A tryptophan in a long loop is the landmark of this site on 2-amino-4-hydroxy-6-hydroxymethyldihydropteridine pyrophosphokinase from Fibrobacter. Beside the loop runs a helix that displays tyrosine, leucine and lysine side chains. The binder is a nanobody (VHH), numbered sequentially along its chain rather than by an antibody scheme. Every structure and binding outcome described here is a computational prediction, not a measurement.

Target sequence: MDSLNRVYIALGSNLPDRSAHLKAGRDMLHRVSAGGWVESPIYETPPVGPEGQGPYFNQVVSFWYDGDPIKLLYYLKGSELILGRKDRGHWNSREVDLDLLFFGREVCEGRPTIPHSQIYNRQFVLVPLCDIAPDWVDPKTNKTVKDLLSDLLAKEEKIPFRVIEGEEP

Starting nanobody: EVQLVESGGGLVQTGGSLRLSCTASGSISIFDFMGWYRQVPGTQYELVAGIFRDGIAFYEDSVKGRFTISRDNAKNTLYLQMNSLKPEDTGMYYCAGLVEELNLNSWGQGTQVTVSS

Structure prediction before any mutation:
């Protein structure tokens, strides 16, 4: 297995208990991790998205993965469905988002899009990503994660993140 | 609200074939991703096959080459063609779909597939 790739995954949840939902997401990711696990702090951020949903908890993790990008994408989508399963035959809210940010040095436009297209515009991704990999070089822009965050903060106001330590408030 | 109902399960001998159907109460074109999952009681769910809106499909390694997932938007139905069935394919098969932008998903009730030796 000499084809290991360093992968970066963003986790998000806006449905209480958000810390528990992030943990469930991390547990699913641990099942496919080939080692080297690193996780950021959990940040509480203002809601971004439809319906004015409550504040998100956001986290980024990284680990070695033995597989290809499309297999990982399907695993992430499958995990979101499994973790969101409550009542058969009814709509269920997605309890945790799992987004592929980087897959080694790969650049792909399509399925999956790698690097994730929203990295460059989302402080709630770049802040926790910068905590664990400030010097990681984005293969698309050839900039470090630290530089990407710096560029974004030069054009928008800093979001007032709160670090989450323990149980959901 | 779009409900999903599976059908086509049953008892079949090793080497046999089954075609599972997942019929939606509304348009399946709303789902960004749909999949077939299976579970043997007491085990975790396993994604057997998945398909994105654009038709690109994924297969778990143990079923690749034997199973085919497809979606027919005109009939609002997702299919799983299962060929060369093995006893280890036995389980409850569920259809599920994800609407990414609304943070919503739907699961069916399941259909039993039993493959005898």
């Amino acid at each position: 297995m000499d084809s290991l790739n360093r992968v970066y995954i963003a986790l998000g949840s806006n449905l209480p208990d958000r810390s528990a939902h992030l943990k469930a997401g991390r547990d699913m990711l641990h099942r496919v991790s080939a080692g080297g696990w690193v996780e950021s702090p959990i940040y509480e951020t203002p809601p971004v998205g439809p319906e004015g949903q409550g504040p998100y908890f956001n986290q980024v993790v990284s680990f070695w993965y033995d597989g290809d990008p499309i297999k990982l994408l399907y695993y992430l989508k499958g995990s979101e469905l499994i973790l969101g399963r409550k009542d058969r035959g009814h709509w269920n809210s997605r309890e945790v988002d799992l987004d592929l940010l980087f897959f080694g040095r790969e650049v792909c436009e399509g399925r999956p899009t790698i690097p994730h297209s929203q990295i460059y515009n989302r402080q709630f991704v770049l802040v926790p990503l910068c905590d664990i990999a400030p010097d990681w070089v984005d293969p698309k822009t050839n900039k470090t994660v630290k530089d990407l965050l710096s560029d974004l903060l030069a054009k928008e106001e800093k979001i007032p993140f709160r670090v989450i330590e323990g149980e959901e408030p | 609200e779009v409900q999903l109902v599976e059908s086509g399960g049953g008892l079949v001998q090793t080497g046999g074939s089954l075609r599972l159907s997942c019929t939606a109460s509304g348009s399946i074109s709303i789902f960004d991703f749909m999949g077939w999952y299976r579970q043997v009681p007491g085990t975790q769910y396993e994604l057997v096959a998945g398909i994105f809106r654009d038709g690109i499909a994924f297969y778990e390694d143990s079923v690749k080459g034997r199973f085919t997932i497809s979606r027919d938007n005109a009939k609002n139905t997702l299919y799983l063609q299962m060929n060369s069935l093995k006893p280890e394919d036995t389980g409850m098969y569920y259809c599920a779909g994800l609407v990414e932008e609304l943070n919503l998903n739907s699961w069916g009730q399941g259909t039993q597939v039993t493959v005898s030796s």

In the starting model, the nanobody's CDR1, CDR3 and N-terminus gather around target W91. Its CDR2 and framework, helped by CDR1 and CDR3, cover the helix bearing target Y74, K77 and L81. Each candidate is made from the best design so far, called the parent, and compared with it. Substitutions always refer to the nanobody.

The first candidate carries G97D in CDR3, where the glycine only grazes target L81. It ranks far worse than the parent, and no reliable binding pose emerges. A charged side chain probably has neither room nor a partner beside this leucine.

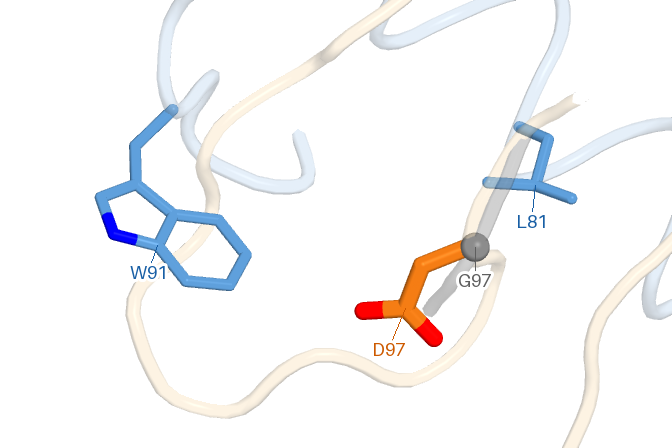
G97D overlaid on the parent's pose near target L81 and W91, with the old side chain in gray, the new one in orange and target residues in blue. Dashes in these pictures mark polar contacts in a single prediction; the text goes by what most predictions agree on, which may be fewer bonds.

The next candidate combines I56L in CDR2 with E100M and N105G in CDR3. In the parent, I56 makes a backbone hydrogen bond to target Y74, E100 forms salt bridges with target K77 and R94, and N105 rests on target L81 and hydrogen-bonds to N92. The combination is predicted to be strongly deleterious. The model finds no dependable pose. Removing the charge pairs and loosening the loop with glycine could both contribute, but their effects cannot be separated here.

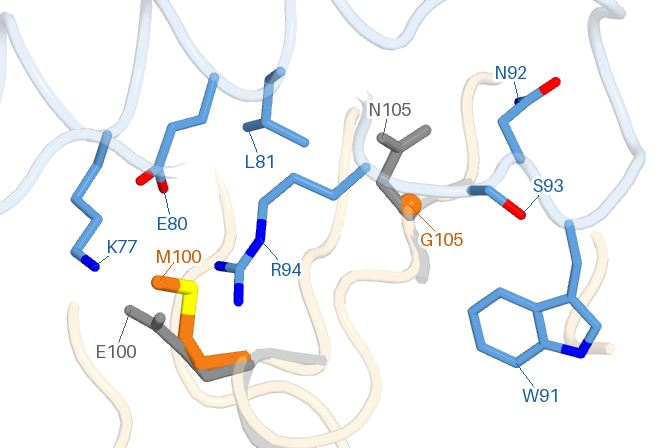
N105G and E100M overlaid on the parent's pose, near target K77, L81, N92 and R94.

L102E, L104A and S106L arrive together in CDR3. L102 has no steady contact with the target, while L104 and S106 both lie against target W91. This candidate comes out ahead in the prediction and becomes the parent. E102 makes no steady contact either, A104 still meets W91, and L106 covers target H90 as well as W91. Nanobody Y37 also gains a hydrogen bond to the backbone of target G78. Leucine may suit the two rings better than serine does, though the gain belongs to the set as a whole.

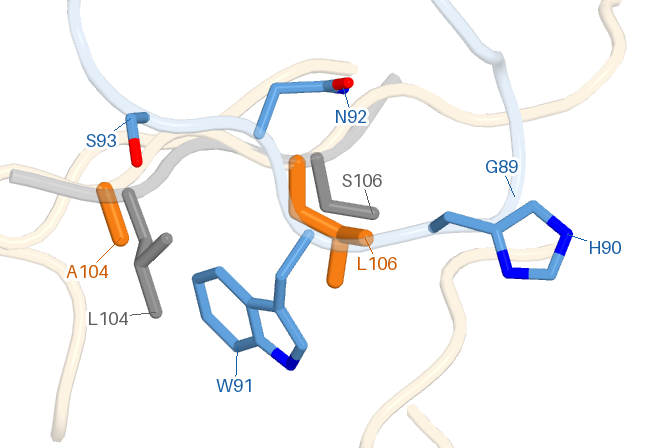
S106L and L104A beside the target loop from G89 to S93, including H90 and W91.

Another candidate joins E100M, A104G and L106S. These replace the glutamate paired with target K77 and R94, the alanine on W91, and the leucine on H90 and W91. It falls far behind in the prediction. All three new residues merely brush the target, and nanobody V99 loses its contact with W91. CDR3 appears to give up charge pairing and nonpolar packing at once.

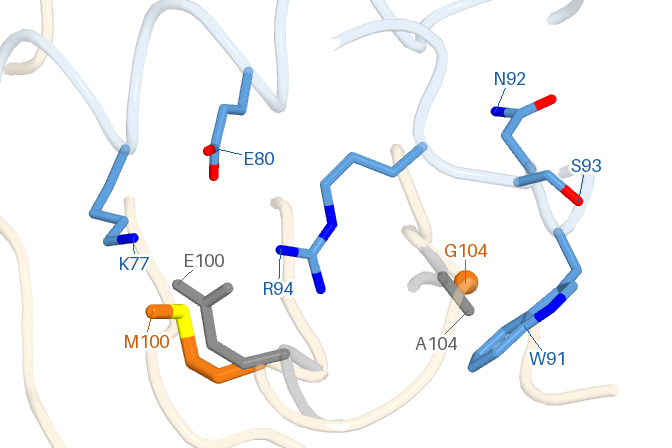
E100M and A104G near target K77, W91, N92, S93 and R94.

E100W changes only the glutamate, which bridges target K77 and R94 despite lying close to the like-charged E80. The substitution is computed to be highly unfavorable, and the complex has no trustworthy pose. Tryptophan is bulky and cannot pair with either positive charge. Together with the methionine candidates, this suggests that the position needs its acid.

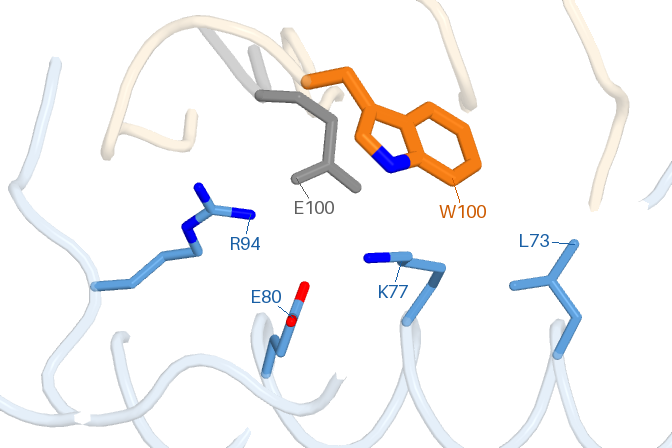
E100W among target L73, K77, E80 and R94.

N105F replaces a CDR3 asparagine that lies on target L81 and makes a backbone-to-backbone hydrogen bond with N92. The candidate ranks much worse, again without a convincing pose. Although a nearby leucine might seem to invite a hydrophobic partner, the ring is probably too large for this junction between the target's helix and loop.

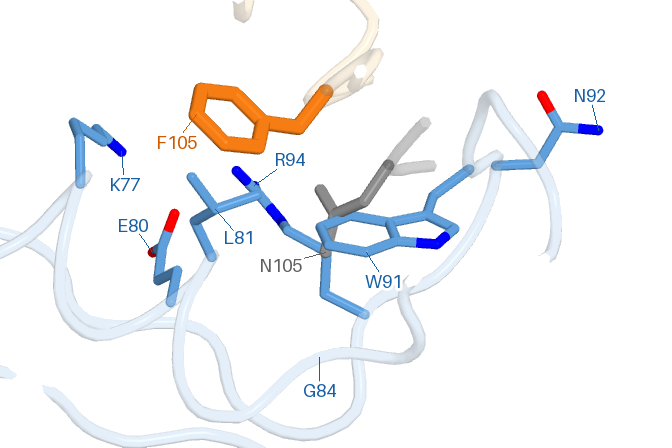
N105F surrounded by target residues including E80, L81, W91 and N92.

In N103R, the outgoing CDR3 asparagine packs against target R94 and hydrogen-bonds to it, including backbone to backbone. The change is predicted to be beneficial and is carried forward. Arginine keeps the backbone pairing, packs on target Y56 and R94, hydrogen-bonds to N14 and Y56, and forms a salt bridge with D97. Its reach to these partners seems to outweigh the cost of placing a positive charge near R94.

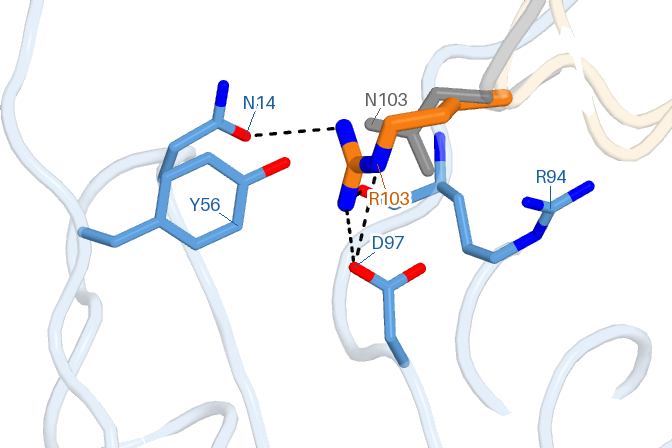
N103R with target N14, Y56, R94 and D97.

G50D adds a side chain in CDR2, where glycine makes only glancing contact with target Y74. This candidate ranks worse than the parent. The aspartate does pack on Y74, but nanobody Y37 loses its hydrogen bond to target G78, and nanobody Y45 loses its hold on R85. An unpaired acid against the tyrosine may disturb how the framework sits on the helix.

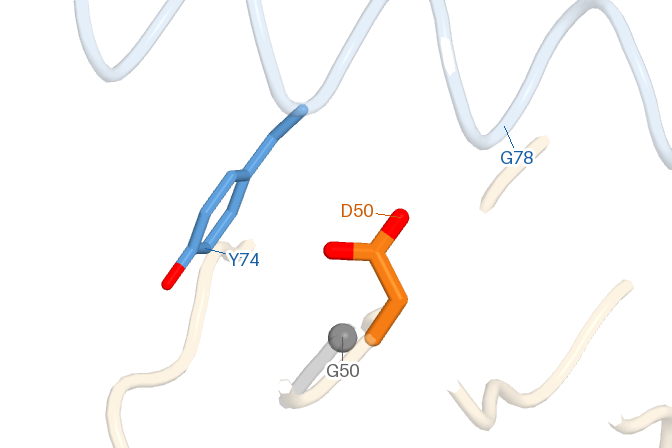
G50D next to target Y74 and G78.

F33W enlarges a CDR1 ring that sits on target Y74, K77 and L81. The prediction puts it behind the parent. Tryptophan touches the same residues, while the hydrogen bonds from nanobody Y37 to target G78 and from nanobody Y94 to target R88 disappear. The extra bulk apparently finds no new partner and unsettles the surrounding fit.

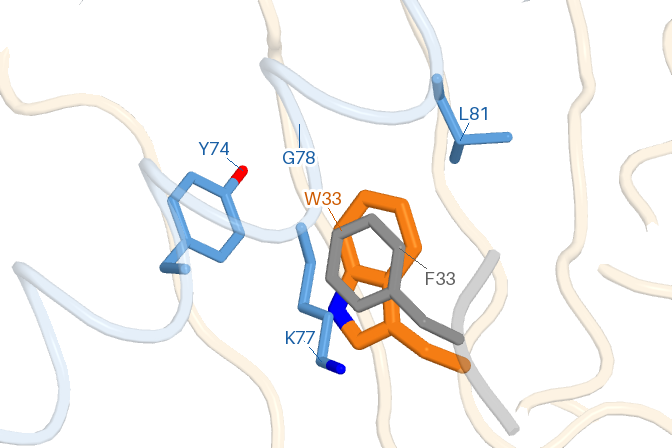
F33W against target Y74, K77, G78 and L81.

L98P alters a CDR3 leucine that packs on target K77 and L81. It is computed to be unfavorable. Proline keeps only the L81 contact, and nanobody F31 comes away from target W91. A new salt bridge between nanobody D32 and target R111 does not make up the difference. Proline's shorter reach and constrained backbone are both plausible causes.

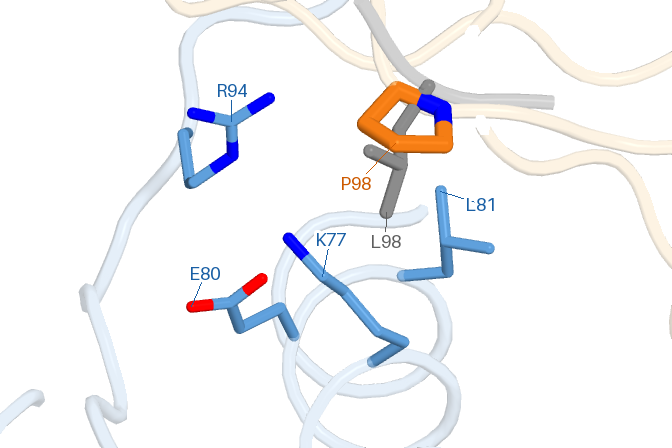
L98P near target K77, E80, L81 and R94.

F52Y and I56M in CDR2 are combined with E100D in CDR3. In the parent, F52 packs on target L73, K77 and R111, I56 packs on I70 and R111, and E100 pairs with K77 and R94. The candidate ranks far worse. The pose shifts, leaving Y52 and M56 with only R111 to pack on and D100 with no steady contact. Aspartate keeps the charge but may be too short to reach its partners, although either CDR2 substitution could also drive the shift.

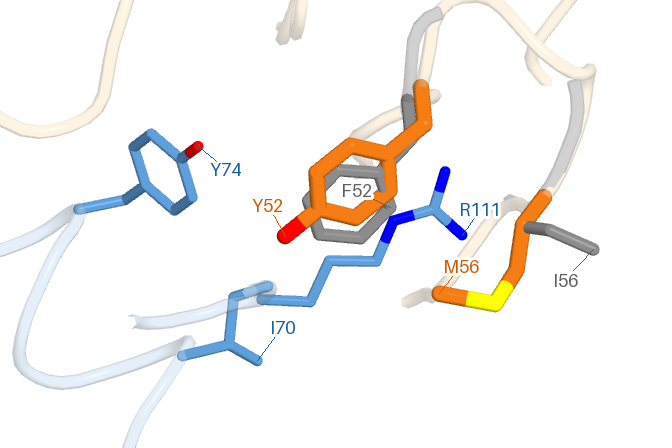
F52Y and I56M near target I70, Y74 and R111, with the parent overlaid on the candidate's pose.

F33K puts a flexible, charged side chain in place of the CDR1 ring on target Y74, K77 and L81. The result is predicted to be strongly deleterious. Lysine retains contact only with K77, which has the same charge. Taken with F33W, this suggests that the patch wants a nonpolar side chain of about phenylalanine's size.

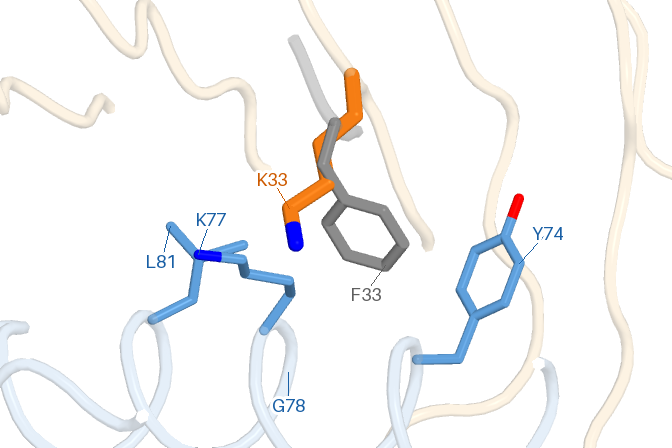
F33K facing target Y74, K77, G78 and L81.

F58E replaces a CDR2 ring that packs on target I70, K71 and Y74. This candidate comes out far ahead in the prediction and takes over as the parent. Glutamate packs on the same residues, nanobody E60 gains a backbone hydrogen bond to Y74, and nanobody Y45 and W107 now touch target I82. The contacts do not fully explain so large a gain, since E58 lies near the like-charged target D68 and forms no salt bridge in this model. Attraction to K71, or a closer fit once the ring is gone, may contribute.

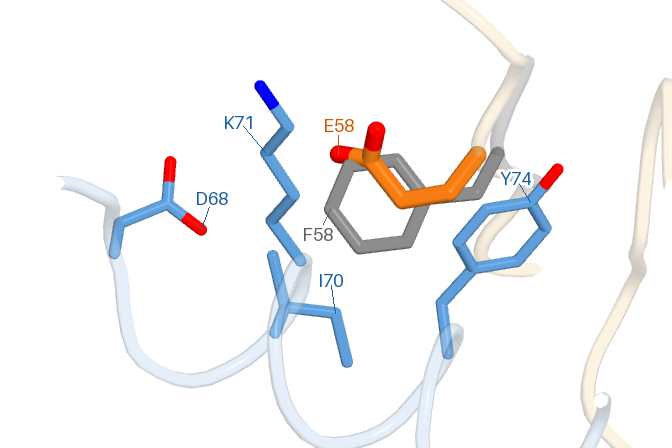
F58E with target D68, I70, K71 and Y74.

E58A is next combined with two reversions, R103N and L106S. In the parent, E58 lies on target I70, K71 and Y74, R103 reaches N14, Y56, R94 and D97, and L106 covers H90 and W91. The set ranks worse. A58 touches only Y74, N103 holds only R94, and S106 keeps W91 while trading packing on H90 for a hydrogen bond to its backbone. The shorter side chains probably cover too little of the site, but no single one can be blamed.

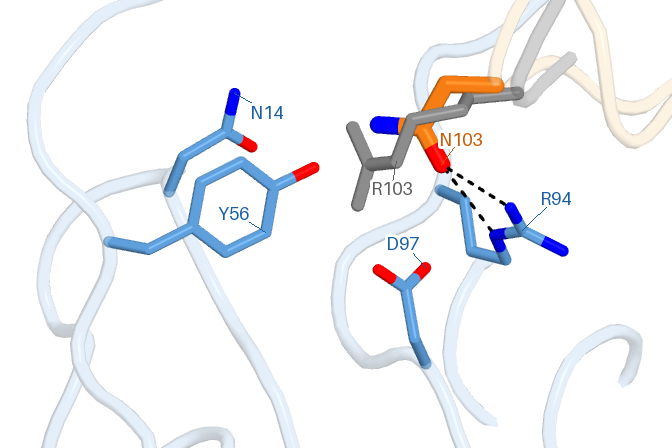
R103N near target N14, Y56, R94 and D97.

D54Q removes the charge from a CDR2 aspartate that packs on target R111 and forms a salt bridge with it. The substitution is predicted to be neutral, so the parent stays. Glutamine loses R111 and only skims target G110, while nanobody E58 gains a salt bridge with target K71. Either the R111 pairing is worth little or the new one offsets its loss.

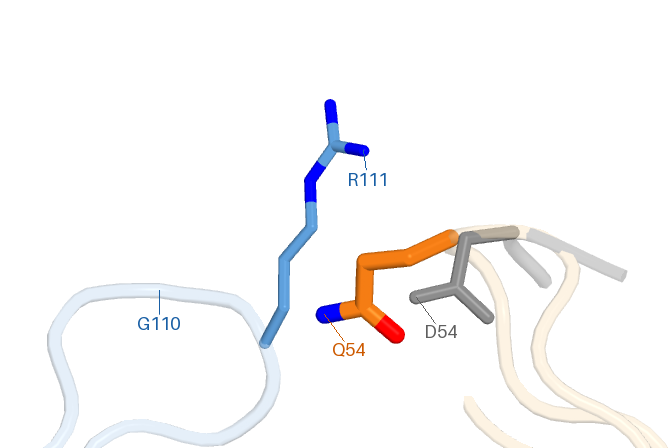
D54Q beside target G110 and R111.

The best design overall is the F58E candidate, which also carries L102E, N103R, L104A and S106L. It ranks far better than the starting nanobody, and its interface is modelled with confidence.

Final nanobody: EVQLVESGGGLVQTGGSLRLSCTASGSISIFDFMGWYRQVPGTQYELVAGIFRDGIAEYEDSVKGRFTISRDNAKNTLYLQMNSLKPEDTGMYYCAGLVEEERANLWGQGTQVTVSS

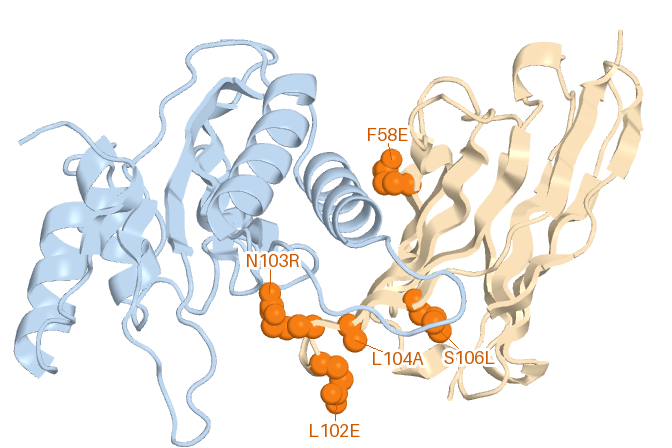
The final complex, with the target in pale blue, the nanobody in pale orange and the side chains that differ from the start as orange spheres.

The predictions favor a binder that holds both the target's helix and its W91 loop. On the helix, Y74, K77 and L81 are best met by well-fitted nonpolar side chains: phenylalanine at nanobody position 33 and leucine at 98, supported by framework Y37, Y45 and W107. Target W91 is surrounded by nanobody I30, F31, V99, A104 and L106, the last two supported only as part of a combined change.

Charge is favored at particular positions. Glutamate at 100 pairs with target K77 and R94, arginine at 103 reaches Y56 and D97, and glutamate at 58 does much better than phenylalanine beside K71. The acid at 54 appears dispensable. The predictions argue against putting aspartate in place of the glycines at 50 and 97, large rings at 100 and 105, proline at 98, and either tryptophan or lysine at 33.